Side-chain substitutions in a nanobody modelled against a Clostridium HNH endonuclease

The target is an HNH endonuclease from Clostridium, possibly a single domain of it: MDKKCIVCGHPYPEEHHVVYRSQQSAMINCPHNKIPLCYEHHRGNKSPHMDRNLDVKYKREFQERLEYLFSIKECYLEGEVQAILMIQKKDVRKIVKTLCVVIMGDDVGYKREDIIKQAMGGRLYG

The starting binder is a nanobody, numbered sequentially along its chain: QVQLVESGGGSVQAGGSLRLSCAASGTILSIDVAGWFRQAPGKEREGVAALFTENGFTYYADSVKGRFTVSLDNAKNTVYLQMNSLKPEDTALYYCAAEILVRLSDGTPKLGIYWGQGTQVTVSA

Computed backbone of the complex, before any changes:
Amino acid sequence: MDKKCIVCGHPYPEEHHVVYRSQQSAMINCPHNKIPLCYEHHRGNKSPHMDRNLDVKYKREFQERLEYLFSIKECYLEGEVQAILMIQKKDVRKIVKTLCVVIMGDDVGYKREDIIKQAMGGRLYG
Amino acid sequence: QVQLVESGGGSVQAGGSLRLSCAASGTILSIDVAGWFRQAPGKEREGVAALFTENGFTYYADSVKGRFTVSLDNAKNTVYLQMNSLKPEDTALYYCAAEILVRLSDGTPKLGIYWGQGTQVTVSA
Repeated sequence: MDKKCIVCGHPYPEEHHVVYRSQQSAMINCPHNKIPLCYEHHRGNKSPHMDRNLDVKYKREFQERLEYLFSIKECYLEGEVQAILMIQKKDVRKIVKTLCVVIMGDDVGYKREDIIKQAMGGRLYG
Repeated sequence: QVQLVESGGGSVQAGGSLRLSCAASGTILSIDVAGWFRQAPGKEREGVAALFTENGFTYYADSVKGRFTVSLDNAKNTVYLQMNSLKPEDTALYYCAAEILVRLSDGTPKLGIYWGQGTQVTVSA
């Protein structure tokens, strides 16, 4: 395991969830939603928990990543959303159950913008 | 610094095949997501194919499914698009884009999205 704090390079970082459980619980087990931060940068005064601008910065960066991950199609089937986010079936249901559907032949799908907004906890950053 | 360079484009008759390559160079730690996009004259850029390296998931635009295959050679940091049964409507400038973990000059890793400049594919009737 060679992960290091993305701010200072210290070894053995903790995992920080960019989108919090209180914001979207479906994203807690998504690998894309985790960034490595040492104790000081995860829980200290220079952390996203103590610095709103830093919290927003990490959320904007994650949103940009999601925009790329969902950049191939305008609409996605539920199974595609699950595979892209790398989350369990129960969690992808939390993302998509409240979204407007798009008819895709015999299937229903979801607009990428709606998926991203829901994954970000119901709001977009920036 | 990271660069993506596409190659393998050209002219081919309908029904033919081409293999596009996208070589990534620089201080690359990993390629996490690789994608192919295309833009025909007068049209918006559209997605063609994607490969997610973590779970091996691949997926394709409906218009190319069954005819195109995306793959990655991790040892060469090269993404491929095998295009079979080409049609005139496949004519476009093809771009690769990839989410790449790079090592910065101070030794820290950074994940970023990088785009190539494109390679032309022309399919004649």

All structures and binding outcomes here are predictions, with no experimental measurement behind them.

The predicted verdict on E99D, in the binder's CDR3, is a setback relative to the starting design. Aspartate keeps the negative charge on a shorter side chain. Neither version settles into a reliable position on the target, so there are no contacts to explain the difference, and the starting design remains the best so far.

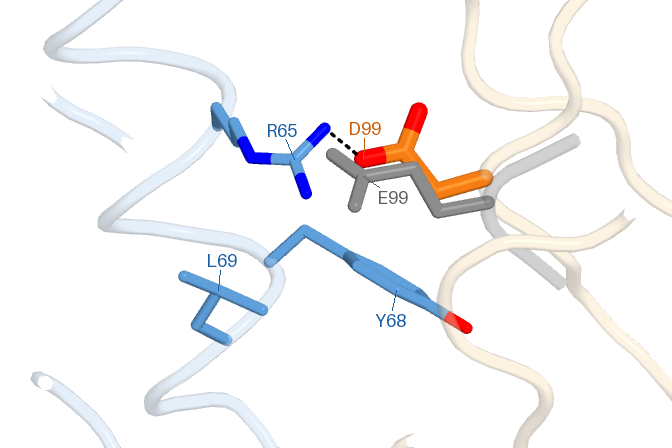
E99D near target residues R65, Y68 and L69, with the old side chain in gray, the new one in orange and the target's residues in blue. Here and below, any dashes link polar atoms that lie close in one sampled model; some don't hold up in repeat predictions, and the text doesn't count them.

E99D+L101F+P109D, all in CDR3, greatly improves predicted binding, and the binder now takes up a well-defined position. Its D99 forms a salt bridge with target R65 and lies against Y68 in the same helix. Its F101 rests on target K3 and P36, whose hydrocarbon portions suit an aromatic ring, while its D109 touches target K4 and hydrogen-bonds to that residue's backbone. E99D was not enough alone, and the gain cannot be assigned to any single substitution. All three are carried forward.

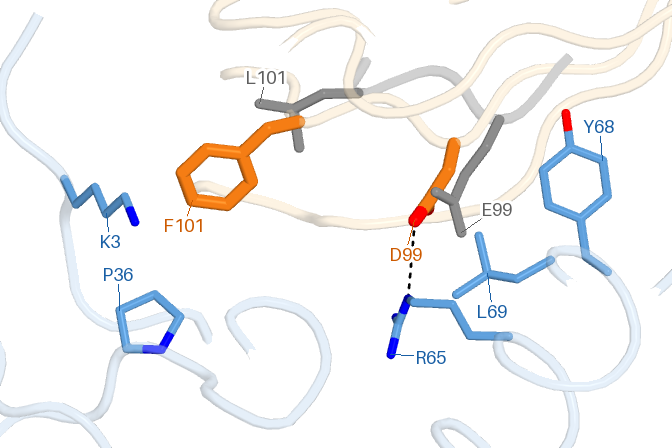
E99D and L101F with target residues K3, P36, R65, Y68 and L69.

Carrying I113Y, the nanobody is probably a much weaker binder than the best design so far. Isoleucine at this CDR3 position sits against the target's helical residues E64 and Y68, whereas the tyrosine variant has no dependable placement. The longer, rigid ring may not fit beside the helix, and isoleucine stays.

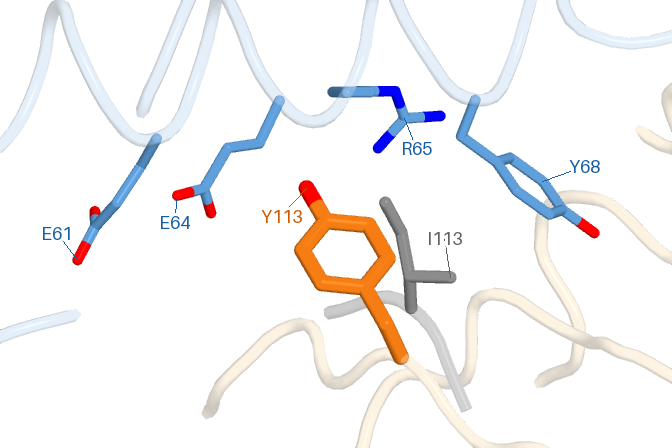
I113Y with target residues E61, E64, R65 and Y68.

Following R103K, also in CDR3, the target is expected to be bound far worse than by the best design so far. The arginine lies along target M1 and K4 and hydrogen-bonds to the backbone of D2, despite the like charge on K4. Lysine retains only that unfavorable proximity. Binder L29 also leaves target M1, and a new salt bridge from binder D32 to target R65 does not compensate. Arginine's flat, hydrogen-bonding guanidinium group therefore seems to matter more than its charge.

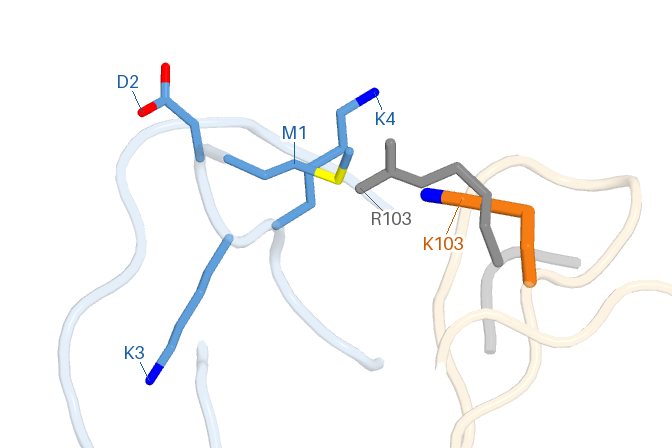
R103K with target residues M1, D2, K3 and K4.

In terms of predicted binding, E54G is an improvement over the best design so far. This CDR2 glutamate rests against target M86, which glycine only grazes. Nearby, binder Y59 gains a hydrogen bond to target K73 and loses contact with I84. Removing a charged group from beside a nonpolar methionine may help, as may glycine's backbone freedom, which could let the loop settle differently. E54G is carried forward.

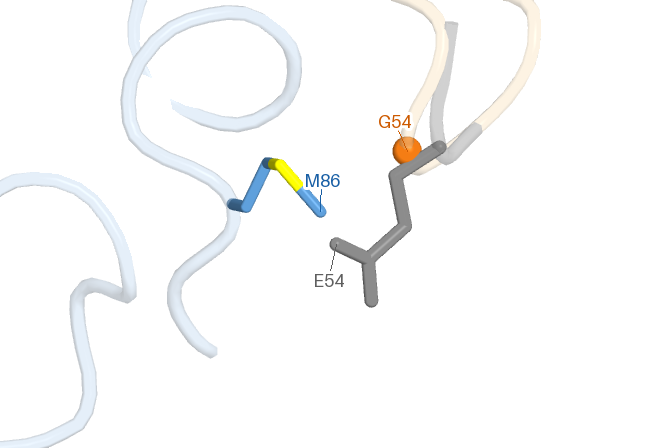
E54G beside target residue M86.

R103W pushes predicted binding sharply downward. Tryptophan makes no lasting contact with the target, giving up both the hydrogen bond to the D2 backbone and the contact with K4, and binder D99 comes away from target Y68. Relieving the repulsion from K4 apparently counts for little against the loss of arginine's reach and hydrogen bonding. R103 stays.

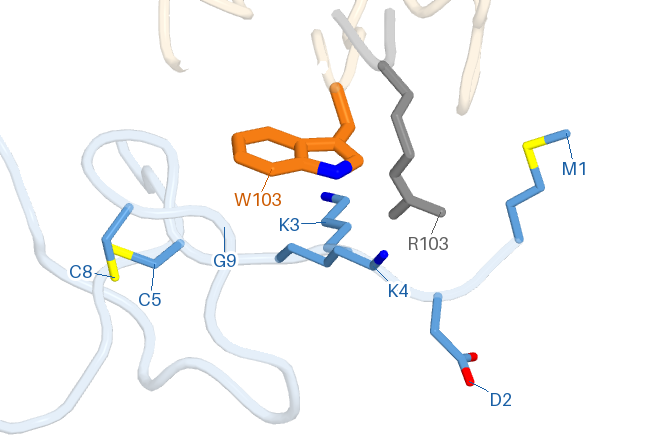
R103W with target residues M1 to C5, C8 and G9.

For N55V, in CDR2, the prediction is a major setback. The asparagine hydrogen-bonds to the backbone of target A83 and leans on M86. Valine has no polar group to offer that backbone and only brushes M86. The losses spread, as binder F57 leaves target E80 and I84 and binder D109 no longer rests on target K4. The asparagine, which is retained, may help hold its whole loop in place.

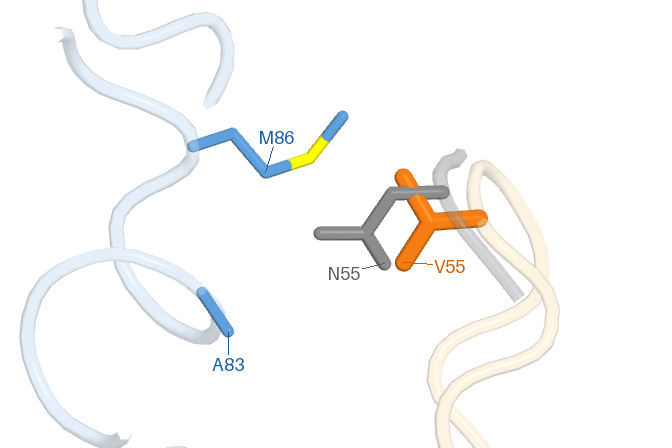
N55V with target residues A83 and M86.

L29R+R103Y+L111S greatly weakens predicted binding, and the binder can no longer be placed with confidence. In the best design so far, L29 in CDR1 touches target M1, R103 engages target D2 and K4, and L111 in CDR3 lies against target R65. The variant swaps both leucines for polar residues and removes the guanidinium group. The earlier results at binder position 103 make R103Y a plausible cause, but the three effects cannot be separated.

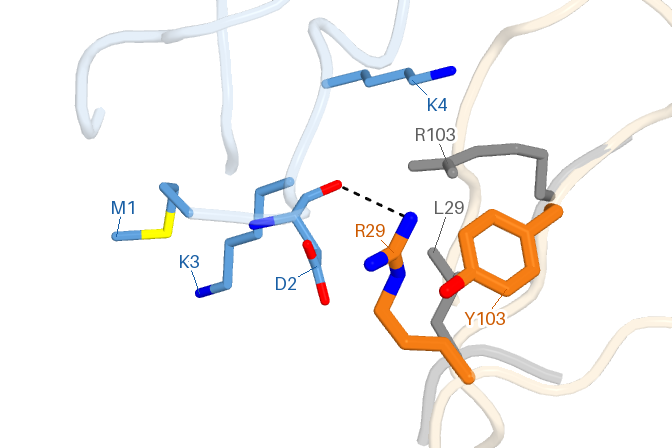
R103Y and L29R with target residues M1, D2, K3 and K4.

With R103N+D109I+I113V, the nanobody is likely to bind much more weakly than the best design so far, and its position again becomes uncertain. Asparagine may be too short to reach the target's D2 backbone as arginine does. The isoleucine side chain cannot hydrogen-bond to the target's K4 backbone, and valine offers target Y68 less surface than I113 does. Any of these could contribute, and none is kept.

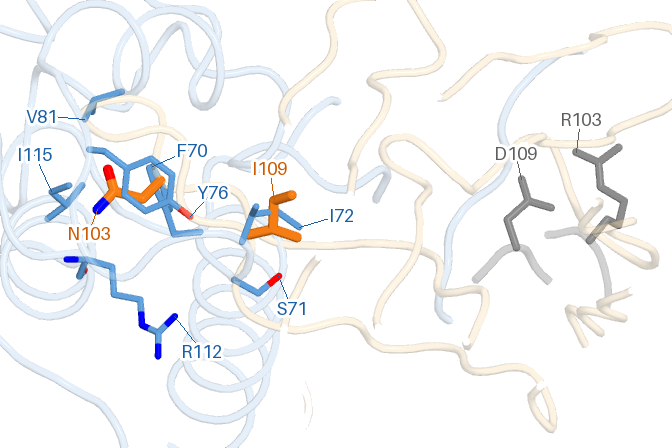
R103N and D109I, with the variant laid onto the earlier design's pose and target residues F70, S71, I72, Y76, V81, R112 and I115 drawn.

After F52L, in CDR2, the target is predicted to be bound far better than by the best design so far. Phenylalanine contacts target L69 and I84, whereas leucine contacts I84 and M86. Binder Y59 rearranges as well, leaving target K73 and E80 to hydrogen-bond with the L69 backbone and rest on I84. The smaller, more flexible leucine probably fits this nonpolar patch better and makes room for the tyrosine. F52L is carried forward.

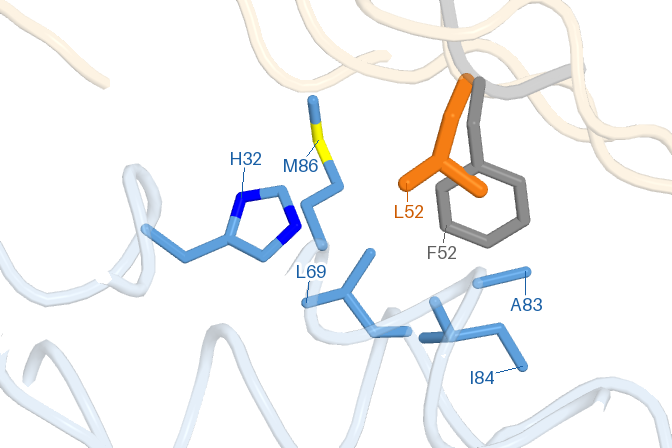
F52L with target residues H32, L69, A83, I84 and M86.

For modelled binding, F57R is a large step backward from the best design so far. This CDR2 phenylalanine covers E80, A83 and I84 on a target helix. Arginine touches only A83 and forms no salt bridge with E80. Binder L52 and N55 also lose target M86, and binder Y59 loses its hydrogen bond to target L69, although it regains E80. The site appears to need a nonpolar face more than a complementary charge.

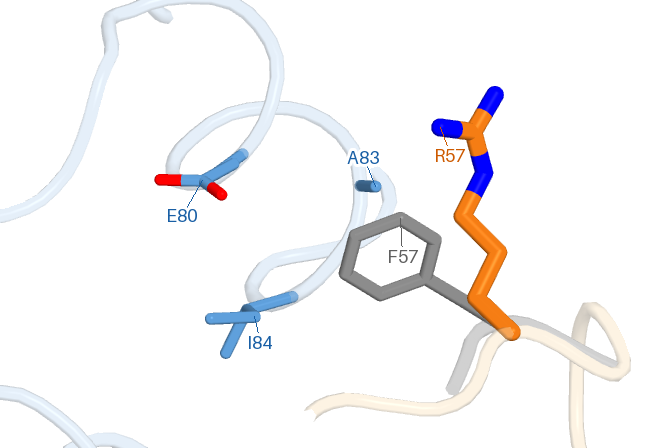
F57R with target residues E80, A83 and I84.

L52H moves predicted binding downward. Histidine keeps leucine's contact with target I84 but, like the earlier phenylalanine, misses M86. Binder V33 gains a backbone hydrogen bond to target Y68 and binder D99 regains contact with that tyrosine, without making up the difference. A flat, polar ring seems to suit this hydrophobic patch less well than leucine, which stays.

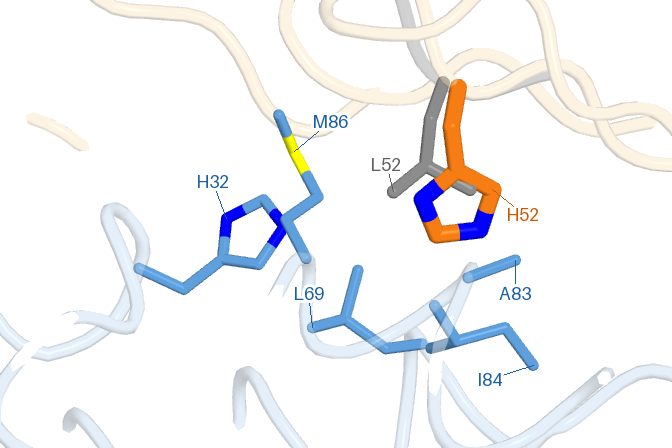
L52H with target residues H32, L69, A83, I84 and M86.

The computed result for G107Y, in CDR3, is a neutral change. Glycine makes only glancing contact with target K4 and G9, and tyrosine does little more with C8 and G9. The position probably lies at the rim of the interface, where a large ring can be accommodated without burying useful surface. Glycine is retained.

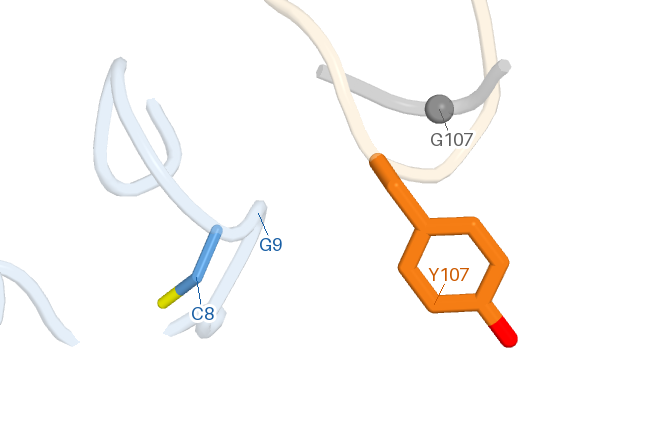
G107Y with target residues C8 and G9.

F57W weakens predicted binding. Tryptophan preserves the contacts with target E80 and A83 but, as arginine did, loses I84. Aromatic character is thus not sufficient, and the smaller phenyl ring seems better shaped to reach the isoleucine. F57 stays.

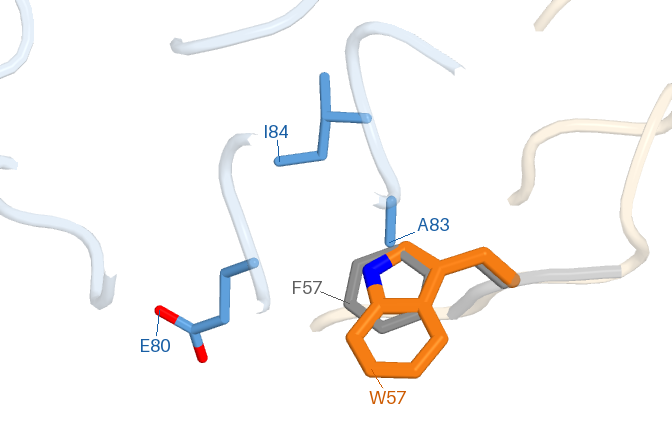
F57W with target residues E80, A83 and I84.

Carrying G107N, the nanobody probably binds no differently from the best design so far. Asparagine lies against target K4 and hydrogen-bonds to it, where glycine hardly made contact. The new bond may be worth little because, at an exposed edge, it merely replaces bonds to water. The substitution is not carried forward.

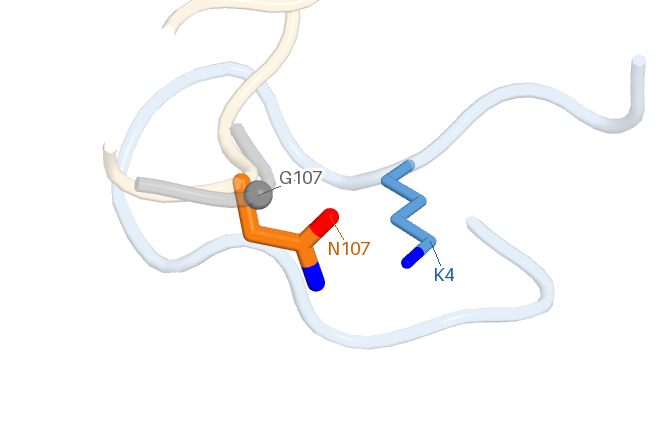
G107N beside target residue K4.

Following N55F, the target is expected to be bound worse than by the best design so far. Phenylalanine maintains contact with target M86 but cannot hydrogen-bond to the A83 backbone. Valine lost the same bond, which suggests that nonpolar contact cannot stand in for it. Keeping hold of M86 may explain the milder penalty here, although the two substitutions were made in different backgrounds.

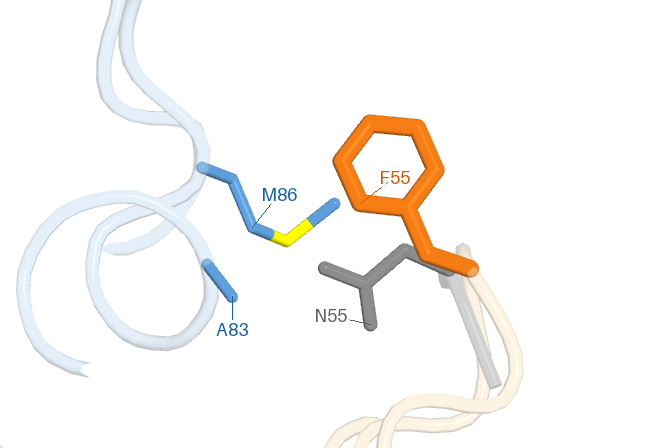
N55F with target residues A83 and M86.

In terms of predicted binding, Y59K+R103Y+D109L falls far behind the best design so far, and no reliable arrangement of the complex emerges. Binder Y59, in CDR2, had been hydrogen-bonded to the target's L69 backbone and nestled against I72, Y76 and I84, a mostly nonpolar setting ill suited to lysine. The other two substitutions remove the side chains that engage the backbone of target D2 and K4. Disturbing both regions at once may be too much, though the individual costs are unknown.

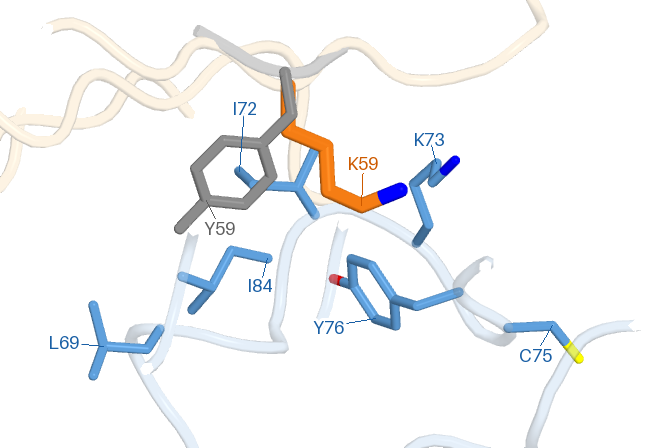
Y59K, with the variant laid onto the earlier design's pose and target residues L69, I72, K73, C75, Y76 and I84 drawn.

A97P+F101M+D109L, all in CDR3, pushes predicted binding downward. Proline preserves alanine's contact and backbone hydrogen bond with target Y68. Methionine keeps only target I6 from the K3, I6 and P36 surface that phenylalanine covered, and leucine trades the hydrogen bond to target K4 for contact with I6. Binder R103 also loses its bond to target D2, and binder L52 leaves target M86. A looser hold on the target's N-terminal loop is a likely explanation, but no one substitution can be blamed.

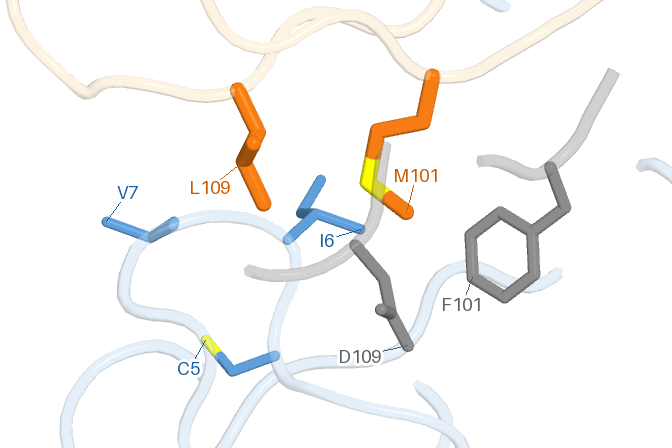
D109L and F101M, with the old binder laid onto the new pose and target residues C5, I6 and V7 drawn.

The best design overall carries F52L+E54G+E99D+L101F+P109D. It has a confidently modelled interface and is predicted to bind far better than the starting design.

Its sequence is: QVQLVESGGGSVQAGGSLRLSCAASGTILSIDVAGWFRQAPGKEREGVAALLTGNGFTYYADSVKGRFTVSLDNAKNTVYLQMNSLKPEDTALYYCAADIFVRLSDGTDKLGIYWGQGTQVTVSA

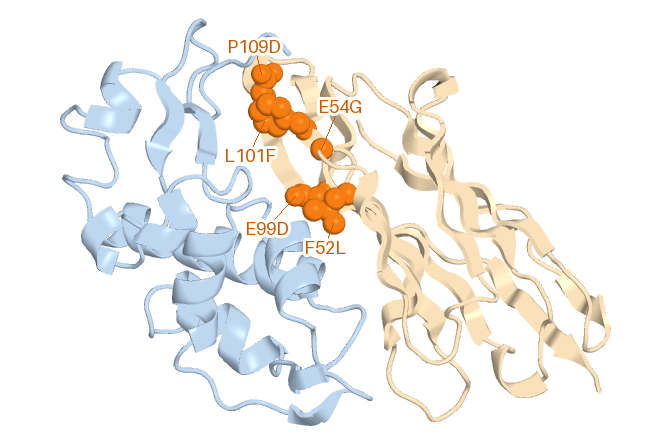
The whole final complex, with the target in pale blue, the binder in pale orange and the side chains that differ from the start as orange spheres.

The predictions favor a binder that engages three neighboring parts of this target. The first is the helix bearing target R65, Y68 and L69, together with the following residues S71 and I72. It is met by nonpolar binder residues V33, F37, A50, L111 and I113, by backbone hydrogen bonds from binder G35 and A97 to Y68, and by a salt bridge from binder D99 to R65. Most of these were never varied alone, but isoleucine is strongly preferred to tyrosine at binder position 113.

The second is the largely hydrophobic surface around target A83, I84 and M86, where the fit of CDR2 appears to matter more than its bulk. The predictions favor leucine at binder position 52, glycine over glutamate at 54, asparagine at 55 to bond with the A83 backbone, and phenylalanine at 57 to reach I84. Binder Y59 adds a ring against target I72, Y76 and I84 and a hydrogen bond to the L69 backbone.

The third is the target's N-terminal loop, whose backbone at D2 and K4 is bonded by binder R103 and D109, while binder F101 covers target K3, I6 and P36. The case for arginine is the strongest, since even lysine fails to replace it, whereas F101 and D109 were changed only in combinations. Overall, the predictions argue against removing side chains that bond to the target's backbone, placing charged or polar groups on its hydrophobic patch, and enlarging residues that already fit. Extra bulk or an extra hydrogen bond at the rim, as at binder position 107, brings no predicted gain.